The target is a DUF4907 domain-containing protein from Bacteroidota.

Target sequence: MKQQTLFFIILIVTSTSIFKLYNNTNHNYSLKTFKVNNGWGYSIYKKEKLIIKQEIIPSIQSKRSFTTEKEAVVIAKLMIEKLKNNKIPSISYKELQLNGINL

Starting antibody Fv, with heavy (HC) and light (LC) chains each numbered sequentially: VH: EVQLVQSGAEVKKPGSSVKVSCKASGGSFETVLISWVRQAPGQGLEWMGGIFPVLGTTNYAQKFQGRVTITADESTSTAYMELSSLRSEDTAVYYCARLSLLSSKNPAPSWGQGTLVTVSS VL: NFMLTQPHSVSESPGKTVTISCTRSSGDIRDNYVYWYQQRPGSAPTTVIYRGTNRPSGVPDRFSGSIDSSSNSASLTISGLKTEDEADYYCQSWDSDAEPWVFGGGTKLTVL

Here is the predicted structure of the unmutated complex.
């Protein structure tokens, strides 16, 4: 009797955790890259609503765009990961370095 | 230029709550960070918390965790800060500040005019 | 978790140049942008420098911001000082690990 009750409780907890994880990953975030002068920027959308537009590399002193589209995508994906985890959207210089951005 | 207009001064008793509003005009509210900062008489600026209104994401300074609630209404371009369990040391001017995440042009933070909250017996 | 340290006060004569420092206690000053705010007595703060070195529209070009990695600091420089520059000045950045705004303690500028 107690084993079946405990098993059912454990099953409910694991099911709600899976559902919570699925909902967090299914926030309908999308990104688009775009050409900006001689470089790349990114835009982030939630359910087709623009929420972030980044034309320059964040957290550096120069107003320089990403050198490649791949760099812009890498940082845009990092930003989306922060948004999915309910963090304030910021990218540090250290994070740029750790993600191989040509600075 | 974006204007931030805050609600008027308030006098409160210890143990009560206050809710200050901050209305933005002349710009987008959806793509901004709204921050709440207070300043006690003769003191410096102290960050209380902030909100990203488009997502409803909030962050609170540890000192105020459990006493502060920050909300936003995108349809009225208004942010709110509610501070509960007021004490005399909560007497301060409360400011809202706005930082745009649309960074292509002059995205300098804008400040509201401030709201004086006086907590006295 | 880091602090931003500013001198408590600075003073200088009209027409001269003053520099206000903002030193980060741990981590790298470059990790996030530094902002500078001017607050005149009885008034709300206004932004005079954003993103380390940029002036908002309407701020005179005698205000400039800089970053010095070697001293782990930011600086606000005001040249051609005017009596109207007499105010409190605050630097501000972000703590990426905790994501709160971090303010310096403020600097009172007196123009003698």
């Amino acid at each position: 009797m107690k084993q079946q009750t405990l098993f059912f409780i454990i099953l409910i907890v694991t099911s709600t955790s899976i559902f919570k994880l699925y909902n967090n990953t299914n926030h309908n975030y999308s990104l688009k890259t775009f050409k900006v002068n001689n470089g790349w920027g990114y835009s982030i959308y939630k359910k087709e609503k623009l929420i972030i537009k980044q034309e320059i590399i964040p957290s550096i002193q120069s107003k320089r765009s990403f050198t490649t589209e791949k760099e812009a995508v890498v940082i845009a994906k990092l930003m989306i990961e922060k948004l999915k985890n309910n963090k304030i959207p910021s990218i540090s210089y250290k994070e740029l370095q750790l993600n191989g951005i040509n600075l | 230029e974006v204007q931030l207009v805050q609600s008027g001064a308030e006098v409160k008793k210890p143990g009560s709550s206050v809710k200050v509003s901050c209305k933005a005009s002349g710009g987008s509210f959806e793509t901004v960070l709204i921050s709440w900062v207070r300043q006690a008489p003769g003191q410096g600026l102290e960050w209380m918390g902030g909100i990203f209104p488009v997502l409803g994401t909030t962050n609170y300074a540890q000192k105020f965790q459990g006493r502060v609630t920050i909300t936003a209404d995108e349809s009225t371009s208004t942010a709110y800060m509610e501070l509960s369990s007021l004490r005399s040391e909560d007497t301060a001017v409360y400011y809202c500040a706005r930082l745009s995440l649309l960074s292509s042009k002059n995205p300098a933070p804008s400040w509201g005019q401030g709201t004086l909250v006086t907590v006295s017996s | 978790n880091f602090m931003l340290t500013q001198p408590h006060s600075v003073s200088e004569s009209p027409g001269k140049t003053v520099t206000i420092s903002c030193t980060r206690s741990s981590g790298d000053i470059r990790d996030n942008y530094v902002y500078w705010y001017q607050q005149r007595p009885g008034s709300a703060p206004t932004t005079v420098i954003y993103r380390g070195t940029n002036r908002p529209s309407g701020v005179p070009d005698r205000f400039s911001g800089s970053i010095d990695s070697s001293s782990n600091s930011a600086s606000l420089t005001i040249s051609g000082l005017k009596t109207e520059d007499e105010a409190d000045y605050y630097c501000q950045s972000w703590d990426s690990d905790a994501e709160p705004w971090v303010f310096g303690g403020g600097t009172k500028l007196t123009v003698l």

All structures and binding outcomes here are computed, and none has been checked by experiment.

## Mutant 1: HC V54E

HC Val54, in CDR-H2, rests against target Lys49 and Ile51. With glutamate there, predicted binding is weaker, so the start remains the working design. Glu54 adds a salt bridge to Lys49, but HC Leu33 loses target Pro89. Partly burying a charge beside Ile51 may cost more than the bridge returns.

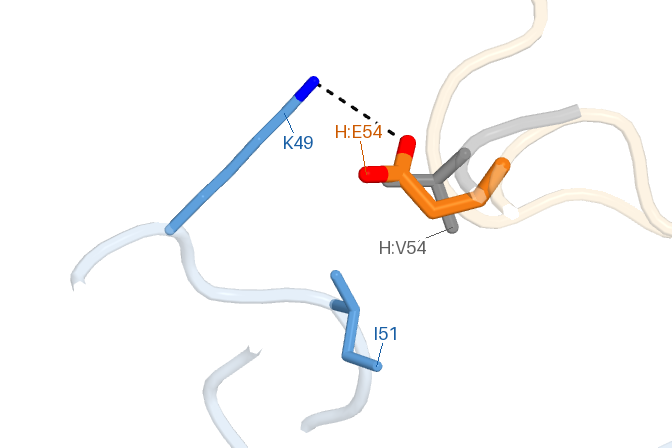
HC V54E beside target Lys49 and Ile51, with the old side chain gray, the new one orange and target residues blue. Dashes in these pictures mark polar contacts in a single prediction; a bond that most other predictions lack is treated as absent in the text.

## Mutant 2: HC L55D, LC Y33I

HC Leu55 contacts target Lys46 and Leu83. LC Tyr33, in CDR-L1, lies against target Pro58 and Ser59 and hydrogen-bonds to the Ser59 and Ile60 backbone. The mutant is about level by the score and is dropped. Asp55 hydrogen-bonds to target Tyr29, Ile33 retains only Ser59, and new bonds from LC Asn32 and Arg51 may offset the losses.

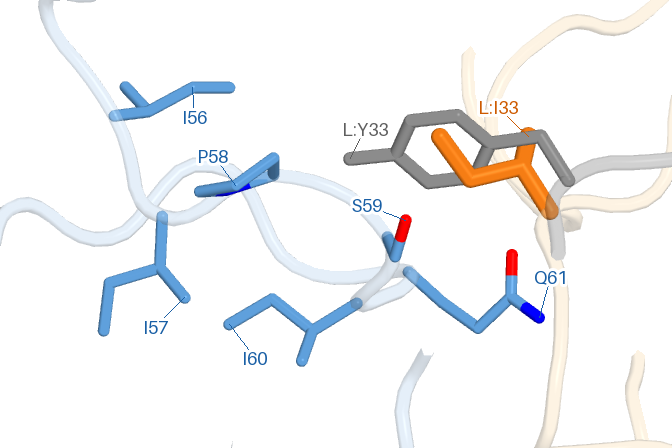
LC Y33I with target Pro58, Ser59 and Ile60.

## Mutant 3: LC N54E/P100D

LC Asn54, in CDR-L2, grazes target Lys63, while LC Pro100, in CDR-L3, has no lasting target contact. This pair comes out far ahead in the prediction and becomes the working design. Glu54 forms a salt bridge with Lys63, and Asp100 finds no stable partner. Added negative charge plausibly suits this lysine-rich surface, but neither change is tested alone.

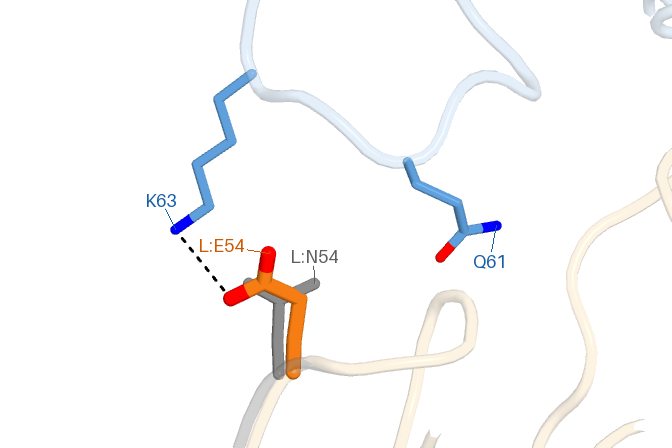
LC N54E near target Gln61 and Lys63.

## Mutant 4: LC N32L

LC Asn32 only brushes target Ser59, Ile91 and Ser92. Leucine is inferior by the score. It settles against Ser92, but HC Asn59 loses target Ile88 and LC Glu99 loses its salt bridge to target Lys87, which may outweigh the gain.

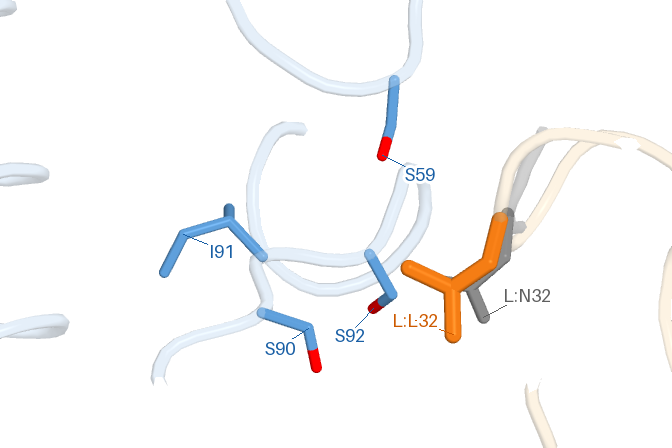
LC N32L among target Ser59, Ser90, Ile91 and Ser92.

## Mutant 5: HC S103N, LC N32A

HC Ser103, in CDR-H3, hydrogen-bonds to the backbone of target Lys53 and Glu55, while LC Asn32 makes the light contacts just described. Predicted binding is weaker. Asn103 loses those bonds, Ala32 has no settled contact, and the salt bridge from HC Glu74 to target Lys49 disappears. Either change could be responsible.

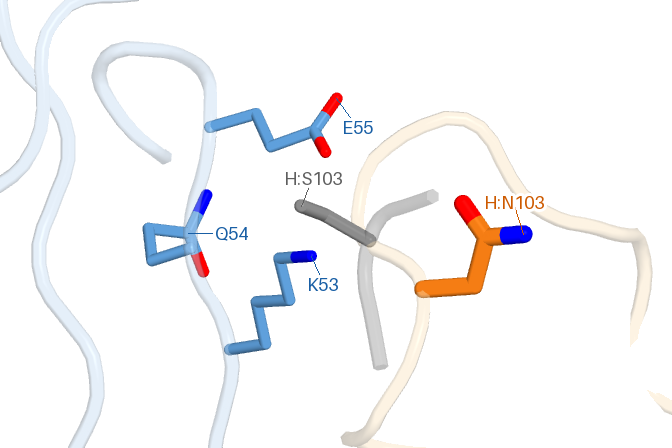
HC S103N alongside target Lys53, Gln54 and Glu55.

## Mutant 6: LC Y33D/R51L

LC Tyr33 bonds to the backbone of target Ser59 and Ile60, and LC Arg51 skims target Ile56 and Gln61. The pair comes out behind in the prediction. Asp33 bonds to the Ser59 and Gln61 backbone, while Leu51 stays loosely engaged. Losing the Ile60 contact and LC Glu99's salt bridge may cancel any benefit.

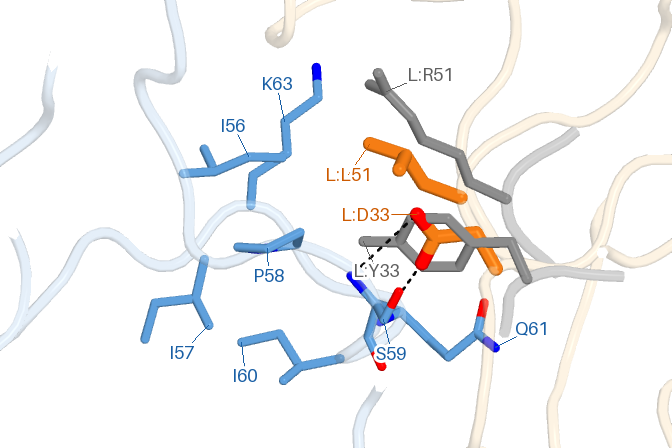
LC Y33D/R51L with target Ile56 through Gln61 and Lys63.

## Mutant 7: HC T57I

HC Thr57, in CDR-H2, leans on target Asn86. Predicted binding is essentially unchanged, so threonine stays. Isoleucine also reaches target Lys87, and LC Trp94 picks up target Ser90, apparently too little to matter.

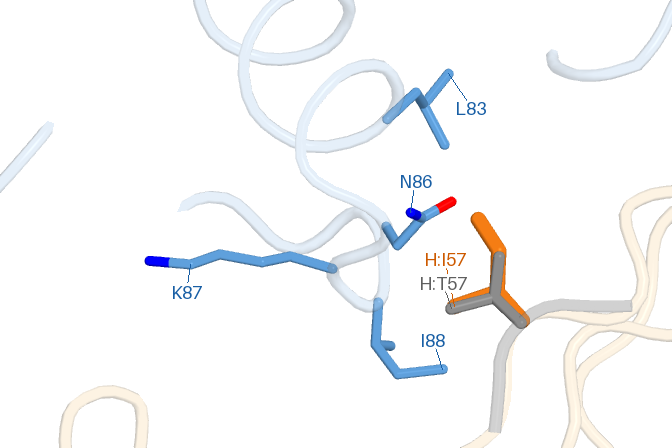
HC T57I near target Leu83, Asn86, Lys87 and Ile88.

## Mutant 8: HC T31S/S103I

HC Thr31, in CDR-H1, touches target Ile51, and HC Ser103 bonds to the backbone of target Lys53 and Glu55. The prediction is roughly a tie, and the working design stands. Ser31 adds bonds to the backbone of target Leu50 and Ile51. Ile103 keeps the main-chain pairing with Lys53 but trades serine's side-chain bonds for packing, so gains and losses may balance.

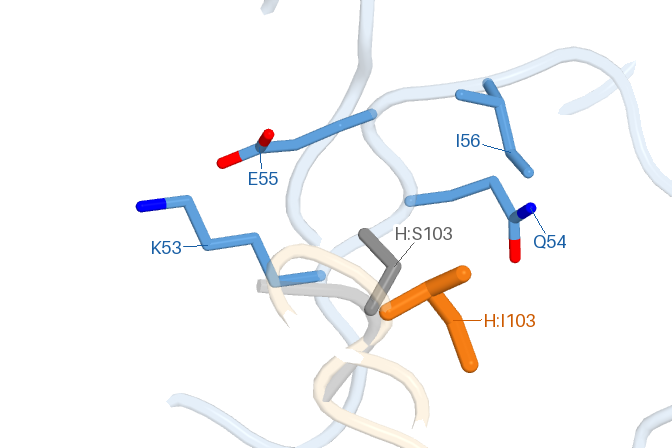
HC S103I beside target Lys53 through Ile56.

## Mutant 9: HC T31S/T57I

Here both threonines change, HC Thr31 against target Ile51 and HC Thr57 against target Asn86. The combination is superior by the score and is carried forward. Ser31 again bonds to the target backbone, and Ile57 now spans target Leu83, Asn86, Lys87 and Ile88. Since T57I alone is neutral, Ser31 seems to contribute, by itself or together with Ile57.

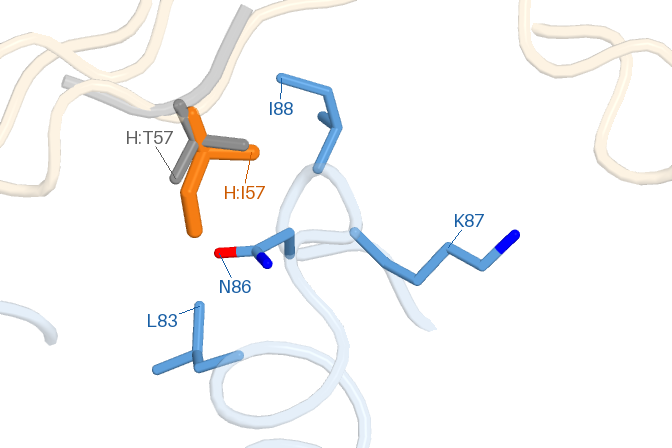
HC T57I with target Leu83 and Asn86 through Ile88.

## Mutant 10: LC R51M/G52L

In CDR-L2, LC Arg51 sits near the like-charged target Lys63, and LC Gly52 grazes target Gln61. Replacing both gives weaker predicted binding. Met51 removes the repulsion but hardly reaches target Ile56, while Leu52 presses against Gln61. The loop may need glycine's backbone freedom.

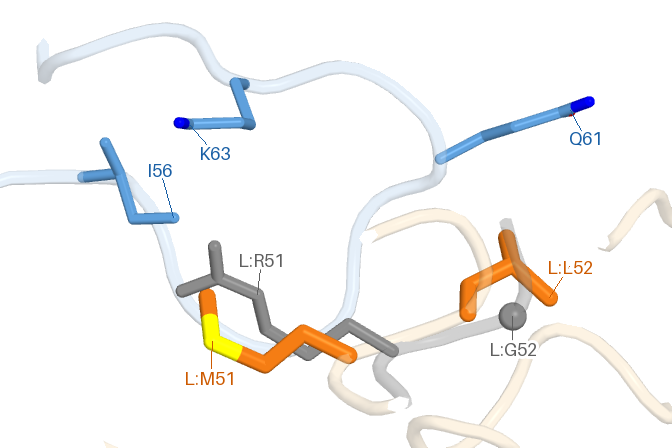
LC R51M/G52L near target Ile56, Gln61 and Lys63.

## Mutant 11: HC E30K, LC E54N

HC Glu30 forms a salt bridge with target Lys49, and LC Glu54 now simply rests against target Lys63. The mutant comes out about even in the prediction and is not kept. Lys30 loses the bridge, but Asn54 hydrogen-bonds to Lys63 and HC Ser104 gains a bond to target Glu55, perhaps compensating. Neither glutamate looks indispensable, a further reason not to credit mutant 3 to Glu54 alone.

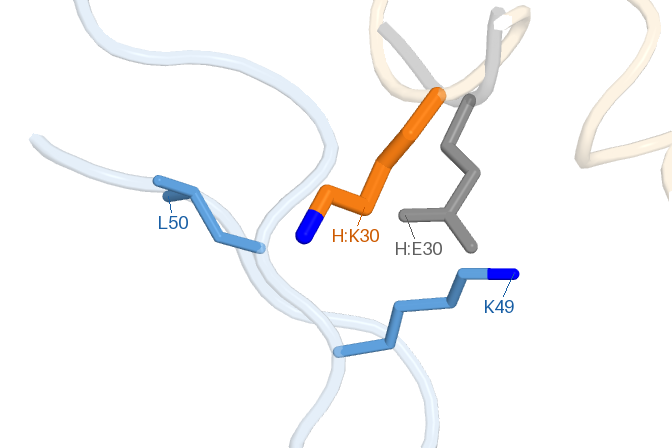
HC E30K beside target Lys49 and Leu50.

## Mutant 12: LC S96Y

LC Ser96, in CDR-L3, makes only glancing contact with target Ser92. By the score, tyrosine is inferior. It lies against Ser92 and hydrogen-bonds to target Lys82 and Glu95, while HC Ile57 loses target Leu83. The new polar bonds may be worth less than that hydrophobic contact.

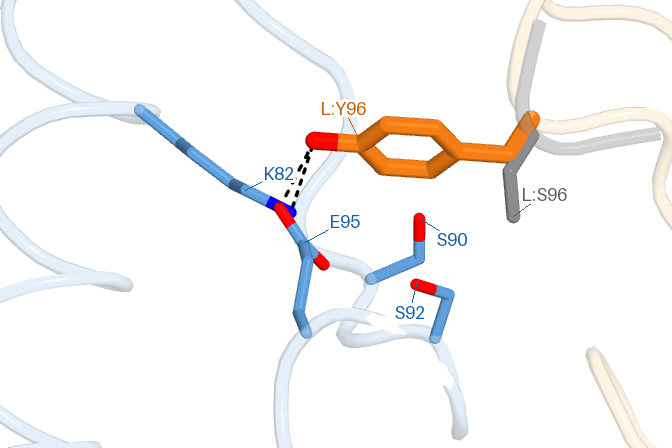
LC S96Y among target Lys82, Ser90, Ser92 and Glu95.

## Mutant 13: LC G52Q

LC Gly52, just within reach of target Gln61, now changes alone. Glutamine falls behind in the prediction. It makes no lasting contact, and HC Ile57 again loses target Leu83. Together with mutant 10, this suggests the loop prefers glycine.

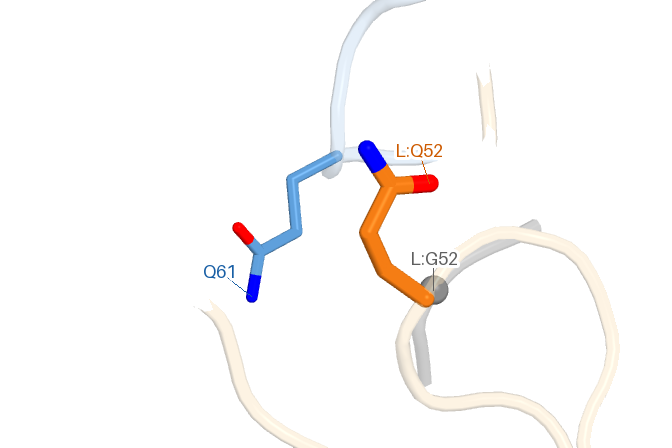
LC G52Q near target Gln61.

## Mutant 14: LC Y33F/E54N

LC Tyr33 lies against target Ser59 and Ile60 and bonds to their backbone, while LC Glu54 touches target Lys63. Predicted binding is weaker. Phe33 keeps the packing without the bonds, Asn54 bonds to Lys63, and HC Leu102 loses target Lys53. The missing hydroxyl may matter, although mutant 2 suggests its loss can be offset.

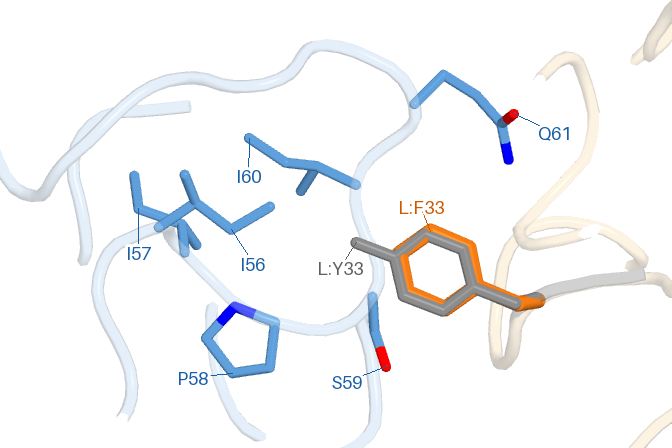
LC Y33F with target Pro58, Ser59 and Ile60.

## Mutant 15: HC S31Y, LC D31A

HC Ser31 bonds to the backbone of target Leu50 and Ile51. LC Asp31 pairs its main chain with target Tyr93 and bonds to the backbone of target Lys94. This mutant comes out far behind in the prediction. Tyr31 offers only packing, and Ala31 keeps only the main-chain pairing. Losing side-chain bonds at both sites is the likely cause, though their shares cannot be separated.

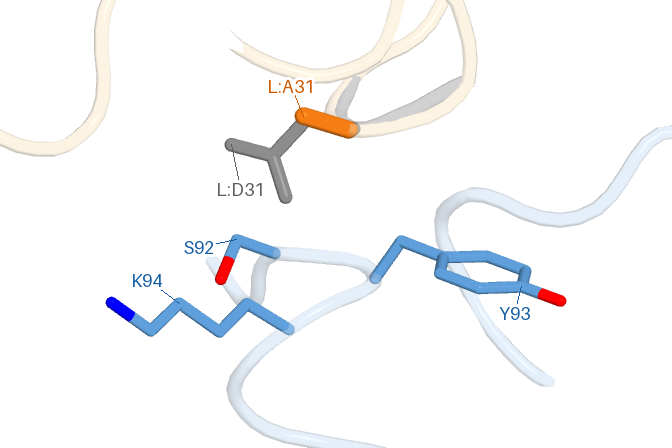
LC D31A beside target Ser92, Tyr93 and Lys94.

## Mutant 16: HC L102N

HC Leu102, in CDR-H3, sits against target Leu50 and Lys53. With asparagine, predicted binding is stronger, and the change is kept. Asn102 retains only Lys53, while LC Tyr33 gains target Pro58 and loses its packing and bond with target Ile60. These contacts do not explain the gain.

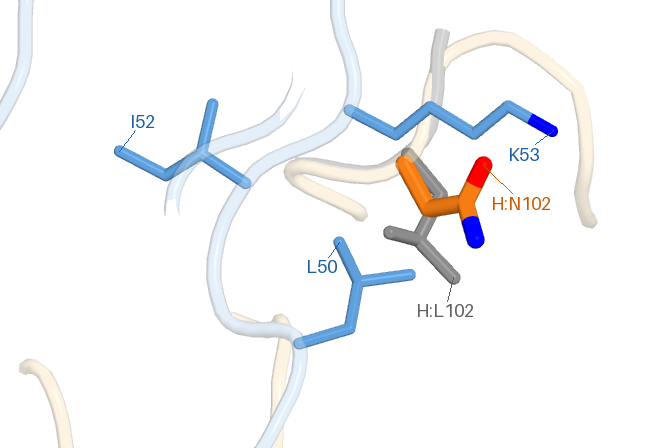
HC L102N with target Leu50, Ile52 and Lys53.

## What the predictions favor

The best design is mutant 16, carrying HC T31S/T57I/L102N and LC N54E/P100D. Its predicted binding is far stronger than the start's, and its interface is modeled with confidence.

Final sequence: VH: EVQLVQSGAEVKKPGSSVKVSCKASGGSFESVLISWVRQAPGQGLEWMGGIFPVLGITNYAQKFQGRVTITADESTSTAYMELSSLRSEDTAVYYCARLSLNSSKNPAPSWGQGTLVTVSS VL: NFMLTQPHSVSESPGKTVTISCTRSSGDIRDNYVYWYQQRPGSAPTTVIYRGTERPSGVPDRFSGSIDSSSNSASLTISGLKTEDEADYYCQSWDSDAEDWVFGGGTKLTVL

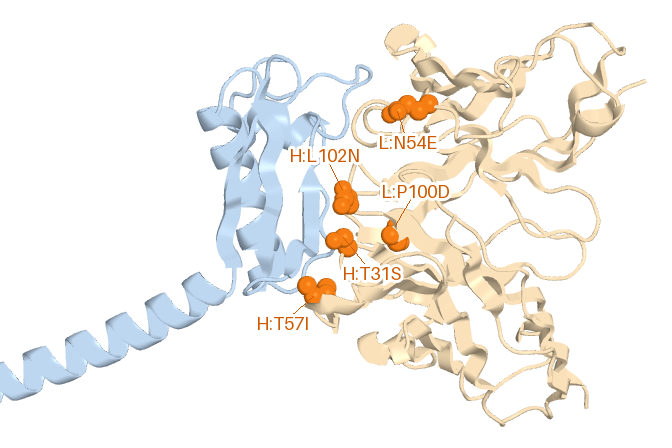
The final complex, with the target pale blue, the binder pale orange and side chains that differ from the start as orange spheres.

The predictions favor small polar side chains that reach the target's backbone: HC Ser31 at Leu50 and Ile51, HC Ser103 at Lys53 and Glu55, and LC Asp31 at Lys94. LC Tyr33 adds a similar bond at target Ser59.

Hydrophobic HC Leu33, Phe52, Val54, Leu55, Ile57 and Leu101 cover target Ile51, Ile52, Leu83 and Pro89, with LC Trp94 on target Ile88. Acidic HC Glu74, LC Glu54 and LC Glu99 meet target Lys49, Lys63 and Lys87, respectively, though LC Glu54 appears replaceable.

The predictions disfavor glutamate at HC 54, tyrosine at LC 96, replacing LC Asn32 or Gly52, and above all giving up the HC Ser31 and LC Asp31 side-chain bonds together.